User: My target is a bacterial AMP-dependent synthetase/ligase domain-containing protein. Where does my minibinder sit on it?

Target: MYPGEIAKSTPDKPAIIMSDTGESMSFLELHEYAERMANLFQAAGLKPGDHVALCLENRMEFLPICWGAHYAGLYYTAISSRLTAPEMAYIINDCGAGAFITSTYKAQEAIELEDDIPHVFAT

Starting binder: GKRRYNLMAMFDENDNVAMLMLEVEPEDDDDDDDDDARRVLIPRGPDFPPPYPFFFPSFESVEELKSDMREAIKNLPPDVREKLEKAINSL

This is the structural model for those sequences.
């Protein structure tokens, strides 16, 4: 199942719903978000088989970003926002992530502890 | 408001549950240098990529979790609530 294929026939159909708000994202919205993310990863130089790391709250954008990584042929690792900066840095380094997507200041500090800094995208 | 959980549910073209993202917050004290803020991605379809690393939720509190979720969504529009109840039931 791929959002872009479903969006061709049912673009406005709800694909993702958040339980706390009832907010939804259609298949077309999901596909377009995933395309934008895939383009960002590719522009940053990531190739199929590379890794990205995500440190995001449970927010609407989480799954679309995962789909963007999938569209670009990337593996992704989800990092809990409750981890300390050294713990996050260990995971980012261990998986060899070429990009780090986050919405928290603490995750930014984890990047400063690394010798090699991946591309950082803040949402 | 206090949030103890949040479920992000993804559906396929036939309204089947394709993916769940569950975040469960700790209920009270965390003196144990805790592990309690859990985020779990639960694939339900064969083609959906799981995050790495991948975790499954504890089932010992699952009925209490489902009850809390059903209460939290009771005032959402009926069509949205129906879809989310399907997702909750799939846990």
């Amino acid at each position: 199942m791929y959002p872009g294929e479903i969006a061709k026939s049912t673009p406005d159909k709800p694909a993702i719903i958040m339980s706390d708000t009832g907010e939804s994202m259609s298949f077309l919205e999901l596909h377009e978000y995933a395309e934008r993310m895939a383009n960002l990863f590719q522009a940053a130089g990531l190739k199929p088989g590379d890794h990205v790391a995500l440190c995001l709250e449970n927010r609407m954008e989480f799954l679309p970003i995962c789909w963007g990584a999938h569209y670009a042929g990337l593996y992704y690792t989800a990092i809990s926002s409750r981890l300390t900066a050294p713990e996050m840095a260990y995971i980012i380094n261990d998986c060899g992530a070429g990009a780090f997507i986050t919405s928290t200041y603490k995750a930014q500090e984890a990047i400063e502890l690394e010798d090699d800094i991946p591309h950082v995208f803040a949402t | 408001g206090k949030r103890r959980y949040n479920l992000m549910a993804m559906f396929d073209e036939n309204d089947n549950v394709a993916m769940l993202m569950l975040e469960v917050e700790p209920e009270d004290d965390d003196d144990d240098d805790d592990d309690d803020a859990r985020r779990v991605l639960i694939p339900r379809g064969p083609d959906f990529p799981p995050p790495y690393p991948f975790f499954f939720p504890s089932f010992e509190s699952v009925e209490e979790l489902k009850s809390d979720m059903r209460e939290a969504i009771k005032n959402l529009p009926p069509d949205v609530r129906e879809k989310l109840e399907k997702a909750i039931n799939s846990l």

Model: The binder's first strand pairs with the target backbone at Ala15, Ile17 and Ser19. Nearby, the binder covers target Phe62, Leu63 and Trp67 and reaches Tyr76 with a loop. All structures and binding effects here are computed, not measured. Each design is made from, and compared with, the best so far, called the reference.

User: What about changing binder aspartate 12 to leucine? The loop aspartate only grazes target Met1, Lys13 and Phe27.

Model: Predicted binding is far weaker, and the binder has no reliable placement. Such faint contacts don't explain this; aspartate may support the turn after the first strand.

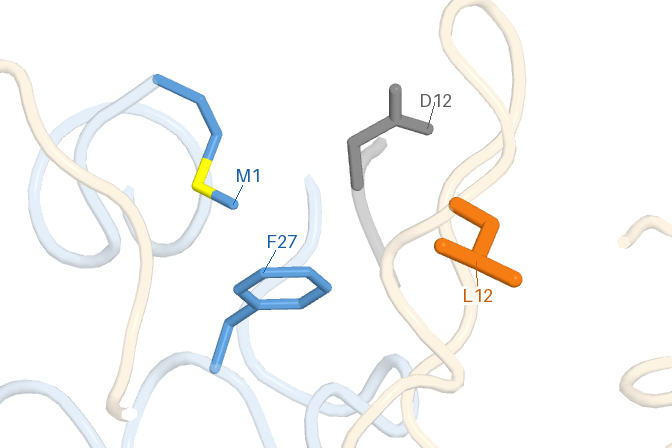
Aspartate 12 to leucine, overlaid on the earlier pose near target Met1 and Phe27, with the old side chain gray, the new orange and target residues blue. Only one of the repeated predictions is pictured each time, with dashes for its possible hydrogen bonds; the text counts only contacts that most of the models share.

User: And tyrosine 52 to histidine? This loop residue's backbone hydrogen-bonds to target Tyr76 and Thr77.

Model: The design ranks about the same, so the reference stays. His52 rests against target Thr77 without those bonds, suggesting they are dispensable here or offset by packing.

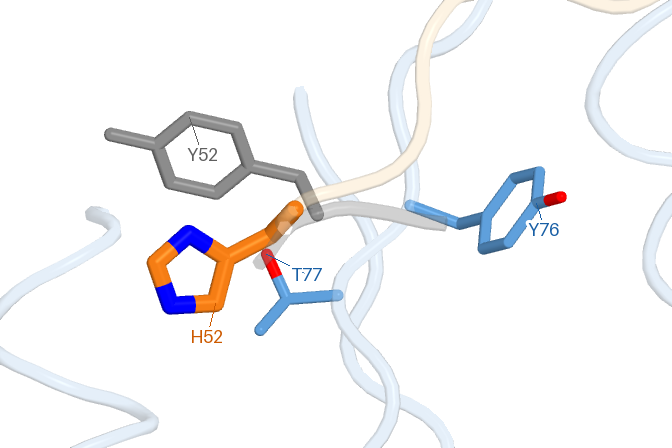
Tyrosine 52 to histidine, beside target Tyr76 and Thr77.

User: How about leucine 7 to isoleucine, aspartate 12 to lysine and phenylalanine 48 to glutamate? Leu7, in the first strand, bonds through its backbone to target Ser19; loop residue Phe48 lies against target Leu63 and Trp67.

Model: Computed binding goes down sharply, leaving no dependable pose. A charge on that hydrophobic patch could be costly, as could losing Asp12 again, but the effects aren't separable.

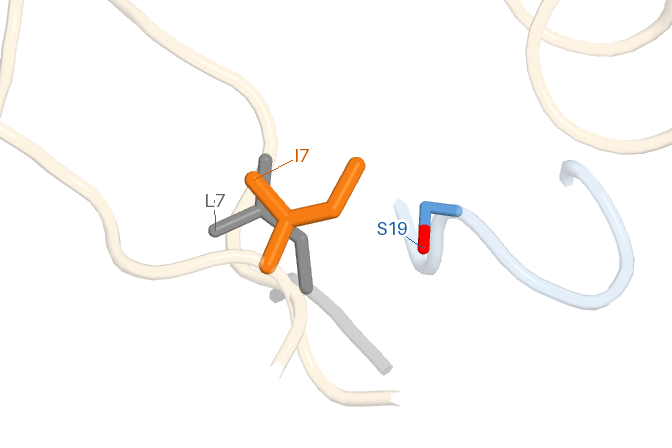
Leucine 7 to isoleucine, overlaid on the earlier pose by target Ser19.

User: What of alanine 9 to leucine with phenylalanine 11 to tyrosine? Their backbones pair with target Ile17 and Ala15, respectively, and Phe11 also leans on that isoleucine.

Model: The pair is computed to be highly unfavorable, and docking becomes uncertain. The paired strands may lack room for extra bulk or a hydroxyl.

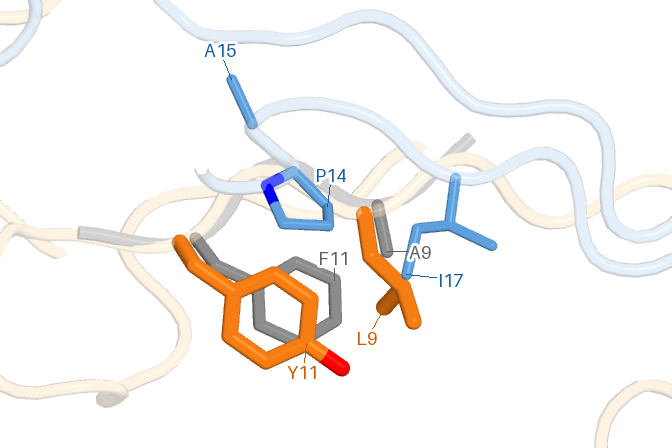
Alanine 9 to leucine and phenylalanine 11 to tyrosine, with target Pro14, Ala15 and Ile17.

User: Suppose the changes are alanine 9 to phenylalanine, leucine 76 to glutamine and leucine 84 to valine? Loop residue Leu76 touches target Gly22; helical Leu84 touches target Ile17 and Ser19.

Model: This ranks far worse, with no trustworthy placement. Crowding at position 9 would fit both designs that enlarge it, though neither isolates it.

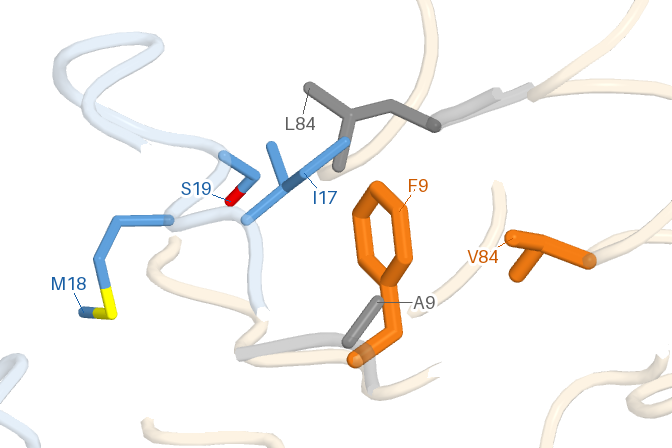
Alanine 9 to phenylalanine and leucine 84 to valine, with target Ile17, Met18 and Ser19.

User: What does leucine 7 to lysine do alone, at the backbone pairing with target Ser19?

Model: It makes predicted binding much weaker, and no clear pose emerges. Lysine offers the same backbone groups, so the side chain probably matters, perhaps through hydrophobic packing that steadies the strand.

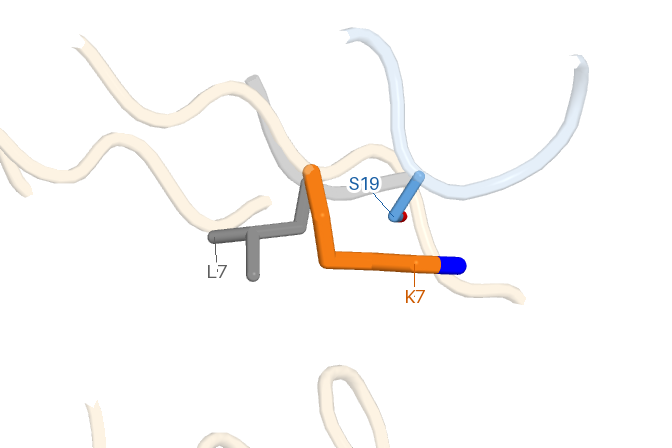
Leucine 7 to lysine, near target Ser19.

User: And leucine 7 to isoleucine with tyrosine 52 to proline? The old backbones pair with target Ser19 and Tyr76.

Model: That design ranks worse. Ile7 keeps its bonds and adds packing against target Ser19. Pro52 touches target Phe62 and Tyr76 but loses the backbone pairing. Proline's missing amide hydrogen or isoleucine's branching could be responsible.

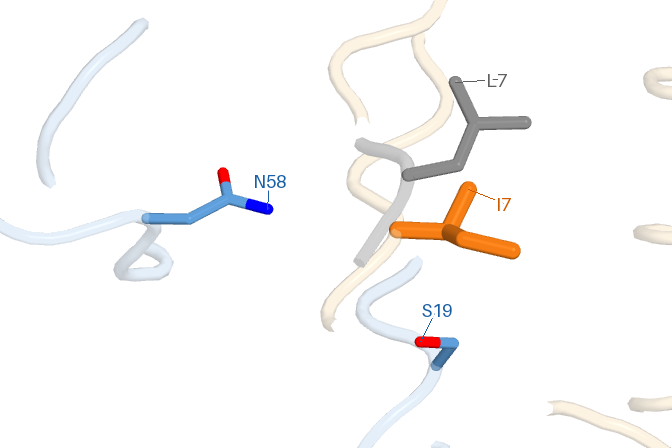
Leucine 7 to isoleucine, with target Ser19 and Asn58.

User: How does leucine 7 to glutamine fare, again opposite target Ser19?

Model: Computed binding goes down steeply, with no reliable docking. Glutamine is neutral, so losing hydrophobic character explains this and the lysine result better than charge does.

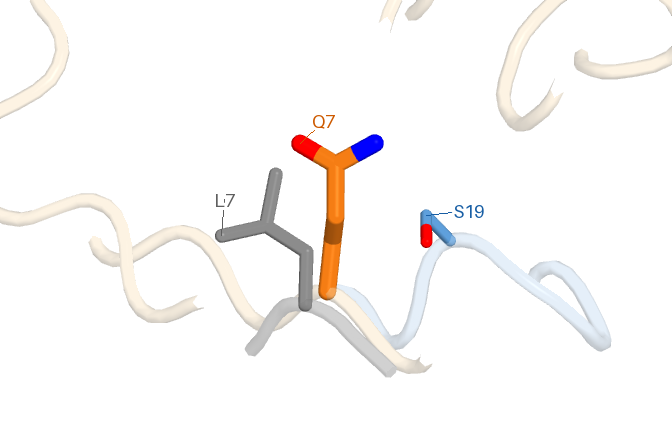
Leucine 7 to glutamine, near target Ser19.

User: What about arginine 3 to methionine, glutamate 13 to lysine and glutamate 23 to lysine? In loops, Arg3 has no lasting contact and Glu13 meets target Ile6 and Lys13. Glu23, in the second strand, hydrogen-bonds to target Asn58.

Model: Predicted binding is essentially unchanged, so the start remains the reference. The binder's new Lys13 adds contact with target Met1, Lys23 loses the hydrogen bond, and Met3 stays unengaged. Gains and losses may cancel.

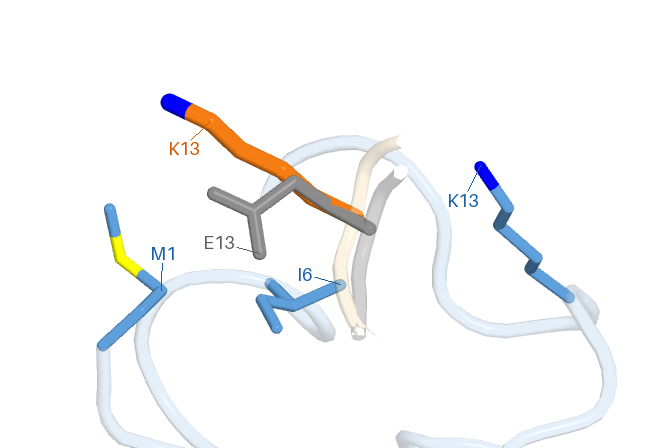
Glutamate 13 to lysine, with target Met1, Ile6 and Lys13.

User: And arginine 39 to glutamine, proline 50 to lysine and phenylalanine 54 to glutamine? Arg39, in the third strand, bonds to target Leu56 and touches Glu57. Pro50 skims target Tyr76, and Phe54 has no steady partner.

Model: Computed binding goes up, making this the reference. Gln39 keeps the Leu56 bond without touching Glu57, Lys50 and Gln54 gain nothing, and binder Leu41 now meets target Tyr76. A shorter residue at 39 may let the strand settle, but no change earns sole credit.

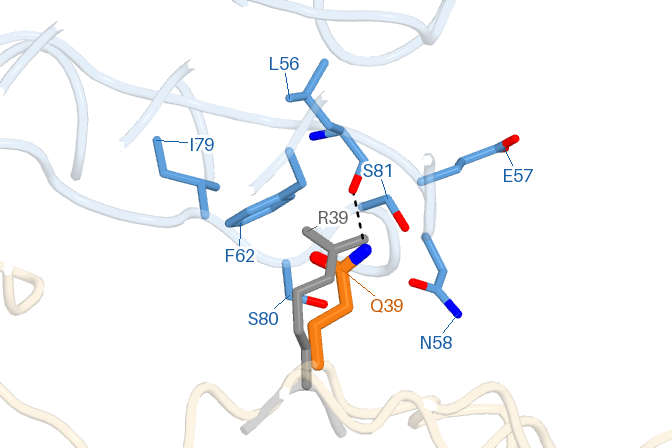
Arginine 39 to glutamine, with target Leu56, Glu57, Asn58 and Ser81.

User: What happens with leucine 7 to valine, leucine 41 to methionine and proline 51 to alanine? Leu7 faces target Ser19, third-strand Leu41 covers target Phe62 and Tyr76, and Pro51 touches that same tyrosine.

Model: The combination is computed to be unfavorable. All three replacements keep those partners, so contacts explain little; poorer internal packing or a looser loop is possible.

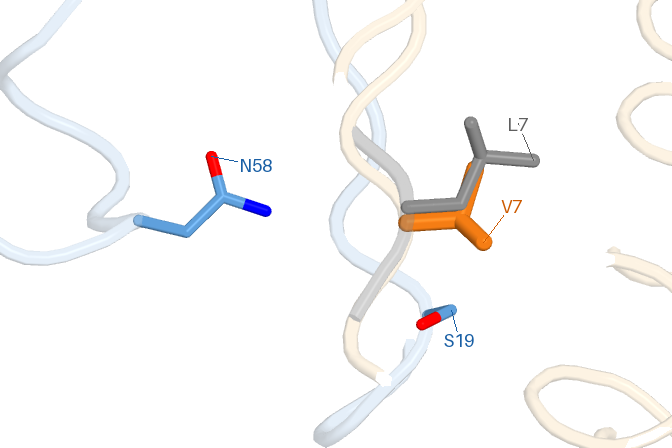
Leucine 7 to valine, with target Ser19 and Asn58.

User: And leucine 41 to lysine alone, where leucine meets target Phe62 and Tyr76?

Model: Predicted binding is weaker. Lys41 makes no lasting target contact, probably because its charged tip prefers water to this nonpolar surface.

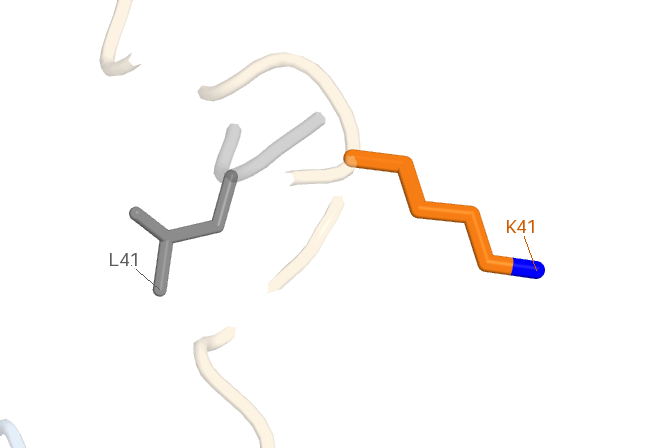
Leucine 41 to lysine, with the old binder overlaid on the new pose.

User: How about proline 53 to histidine? This fourth-strand proline only brushes target Thr77.

Model: It ranks better and becomes the reference. His53 forms a backbone hydrogen bond with target Ala78, and binder Phe55 gains contact with target Thr77. Removing proline frees an amide and relaxes the backbone, which plausibly helps strand pairing; histidine itself may not be essential.

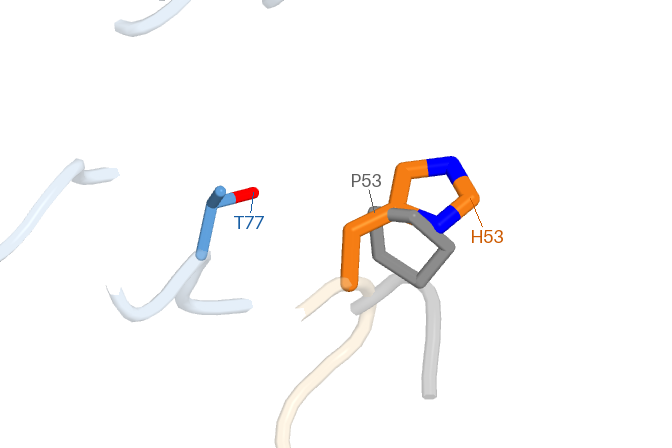
Proline 53 to histidine, beside target Thr77.

User: What of glutamate 23 to aspartate, aspartate 47 to proline and lysine 50 to isoleucine? Glu23 touches target Asn58 and forms a salt bridge with Arg82. In the loop, Asp47 grazes target Met1 and Trp67, and Lys50 grazes target Tyr76.

Model: Computed binding goes down. Asp23 keeps its partners, Pro47 disengages and Ile50 stays marginal. Binder Glu25 loses its salt bridge to target Arg82, and Phe55 loses contacts with target Thr77 and Ala78. A distorted loop might disturb the fourth strand, though the cause isn't isolated.

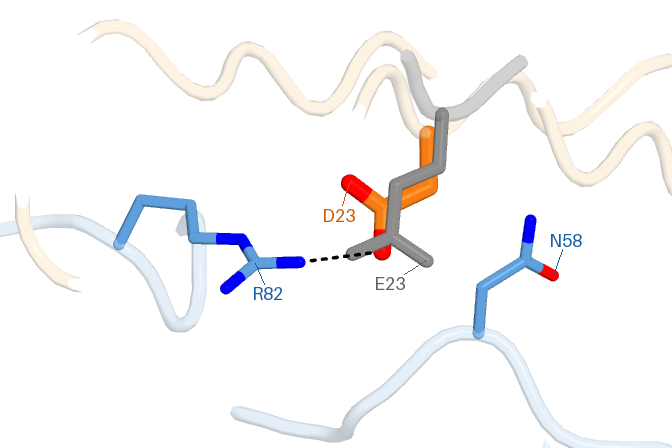
Glutamate 23 to aspartate, with target Asn58 and Arg82.

User: And tyrosine 5 to histidine with tyrosine 52 to histidine? First-strand Tyr5 skims target Ser19 and Asp20. Tyr52 now touches target His51 and Tyr75 and pairs with Tyr76.

Model: Together they are computed to be favorable, and both enter the reference. The histidines keep the same contacts, while binder Asn6, Ala72 and Leu76 gain interactions at target Ser19 and Asp20. Subtle repositioning may explain it. His52 alone is neutral in the starting design, but that different background prevents crediting His5.

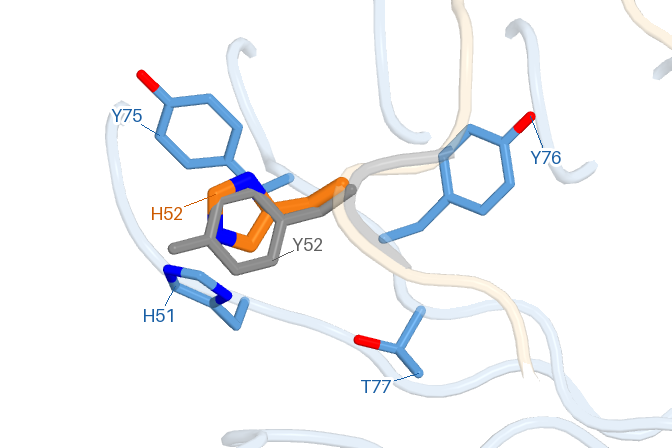
Tyrosine 52 to histidine, with target His51, Tyr75, Tyr76 and Thr77.

User: What about aspartate 47 to leucine? In this reference, Asp47 hydrogen-bonds to the backbone of target Met1.

Model: Predicted binding is stronger, and the change is kept. Leu47 nestles among target Met1, Tyr2, Ile6, Phe27 and Trp67, its backbone bonding to that tryptophan. This largely nonpolar pocket likely suits leucine better than charged aspartate or short, rigid proline.

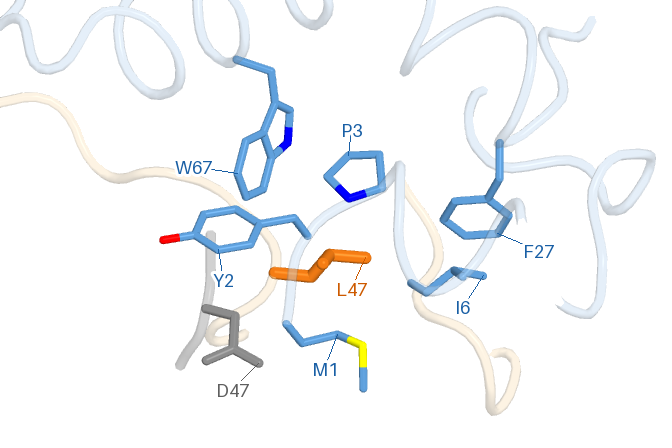
Aspartate 47 to leucine, with target Met1, Tyr2, Ile6, Phe27 and Trp67.

User: Which design is best overall?

Model: The current reference, which ranks far better than the start and has a confidently predicted interface. It carries tyrosine 5 to histidine, arginine 39 to glutamine, aspartate 47 to leucine, proline 50 to lysine, tyrosine 52 to histidine, proline 53 to histidine and phenylalanine 54 to glutamine.

Final binder: GKRRHNLMAMFDENDNVAMLMLEVEPEDDDDDDDDDARQVLIPRGPLFPKPHHQFFPSFESVEELKSDMREAIKNLPPDVREKLEKAINSL

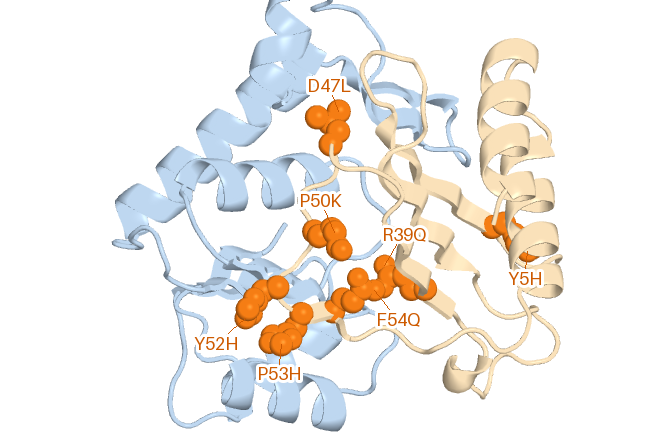
The final complex, with the target pale blue, the binder pale orange and side chains differing from the start as orange spheres.

User: So what does this target want from a binder?

Model: The predictions favor two stretches of backbone pairing. Binder Leu7, Ala9 and Phe11 pair with target Ser19, Ile17 and Ala15, while binder His52, His53 and Phe55 pair with target Tyr76, Ala78 and Ser80.

Between them, they favor hydrophobic side chains: binder Leu47 in the pocket by target Trp67, and binder Met8, Met10, Leu41 and Phe48 around target Phe62 and Leu63. Polar groups suit the edges, where binder Asn6 bonds to target Asp20, Gln39 to target Asn58, Ser80 and Ser81, and Asp15 pairs with target Lys13.

In the binder, single changes argue against polar residues at 7, leucine at 12, lysine at 41 and proline at 53. Bulk at 9, charge at 48 and proline at 47 or 52 also look unfavorable, but that evidence comes only from combined changes.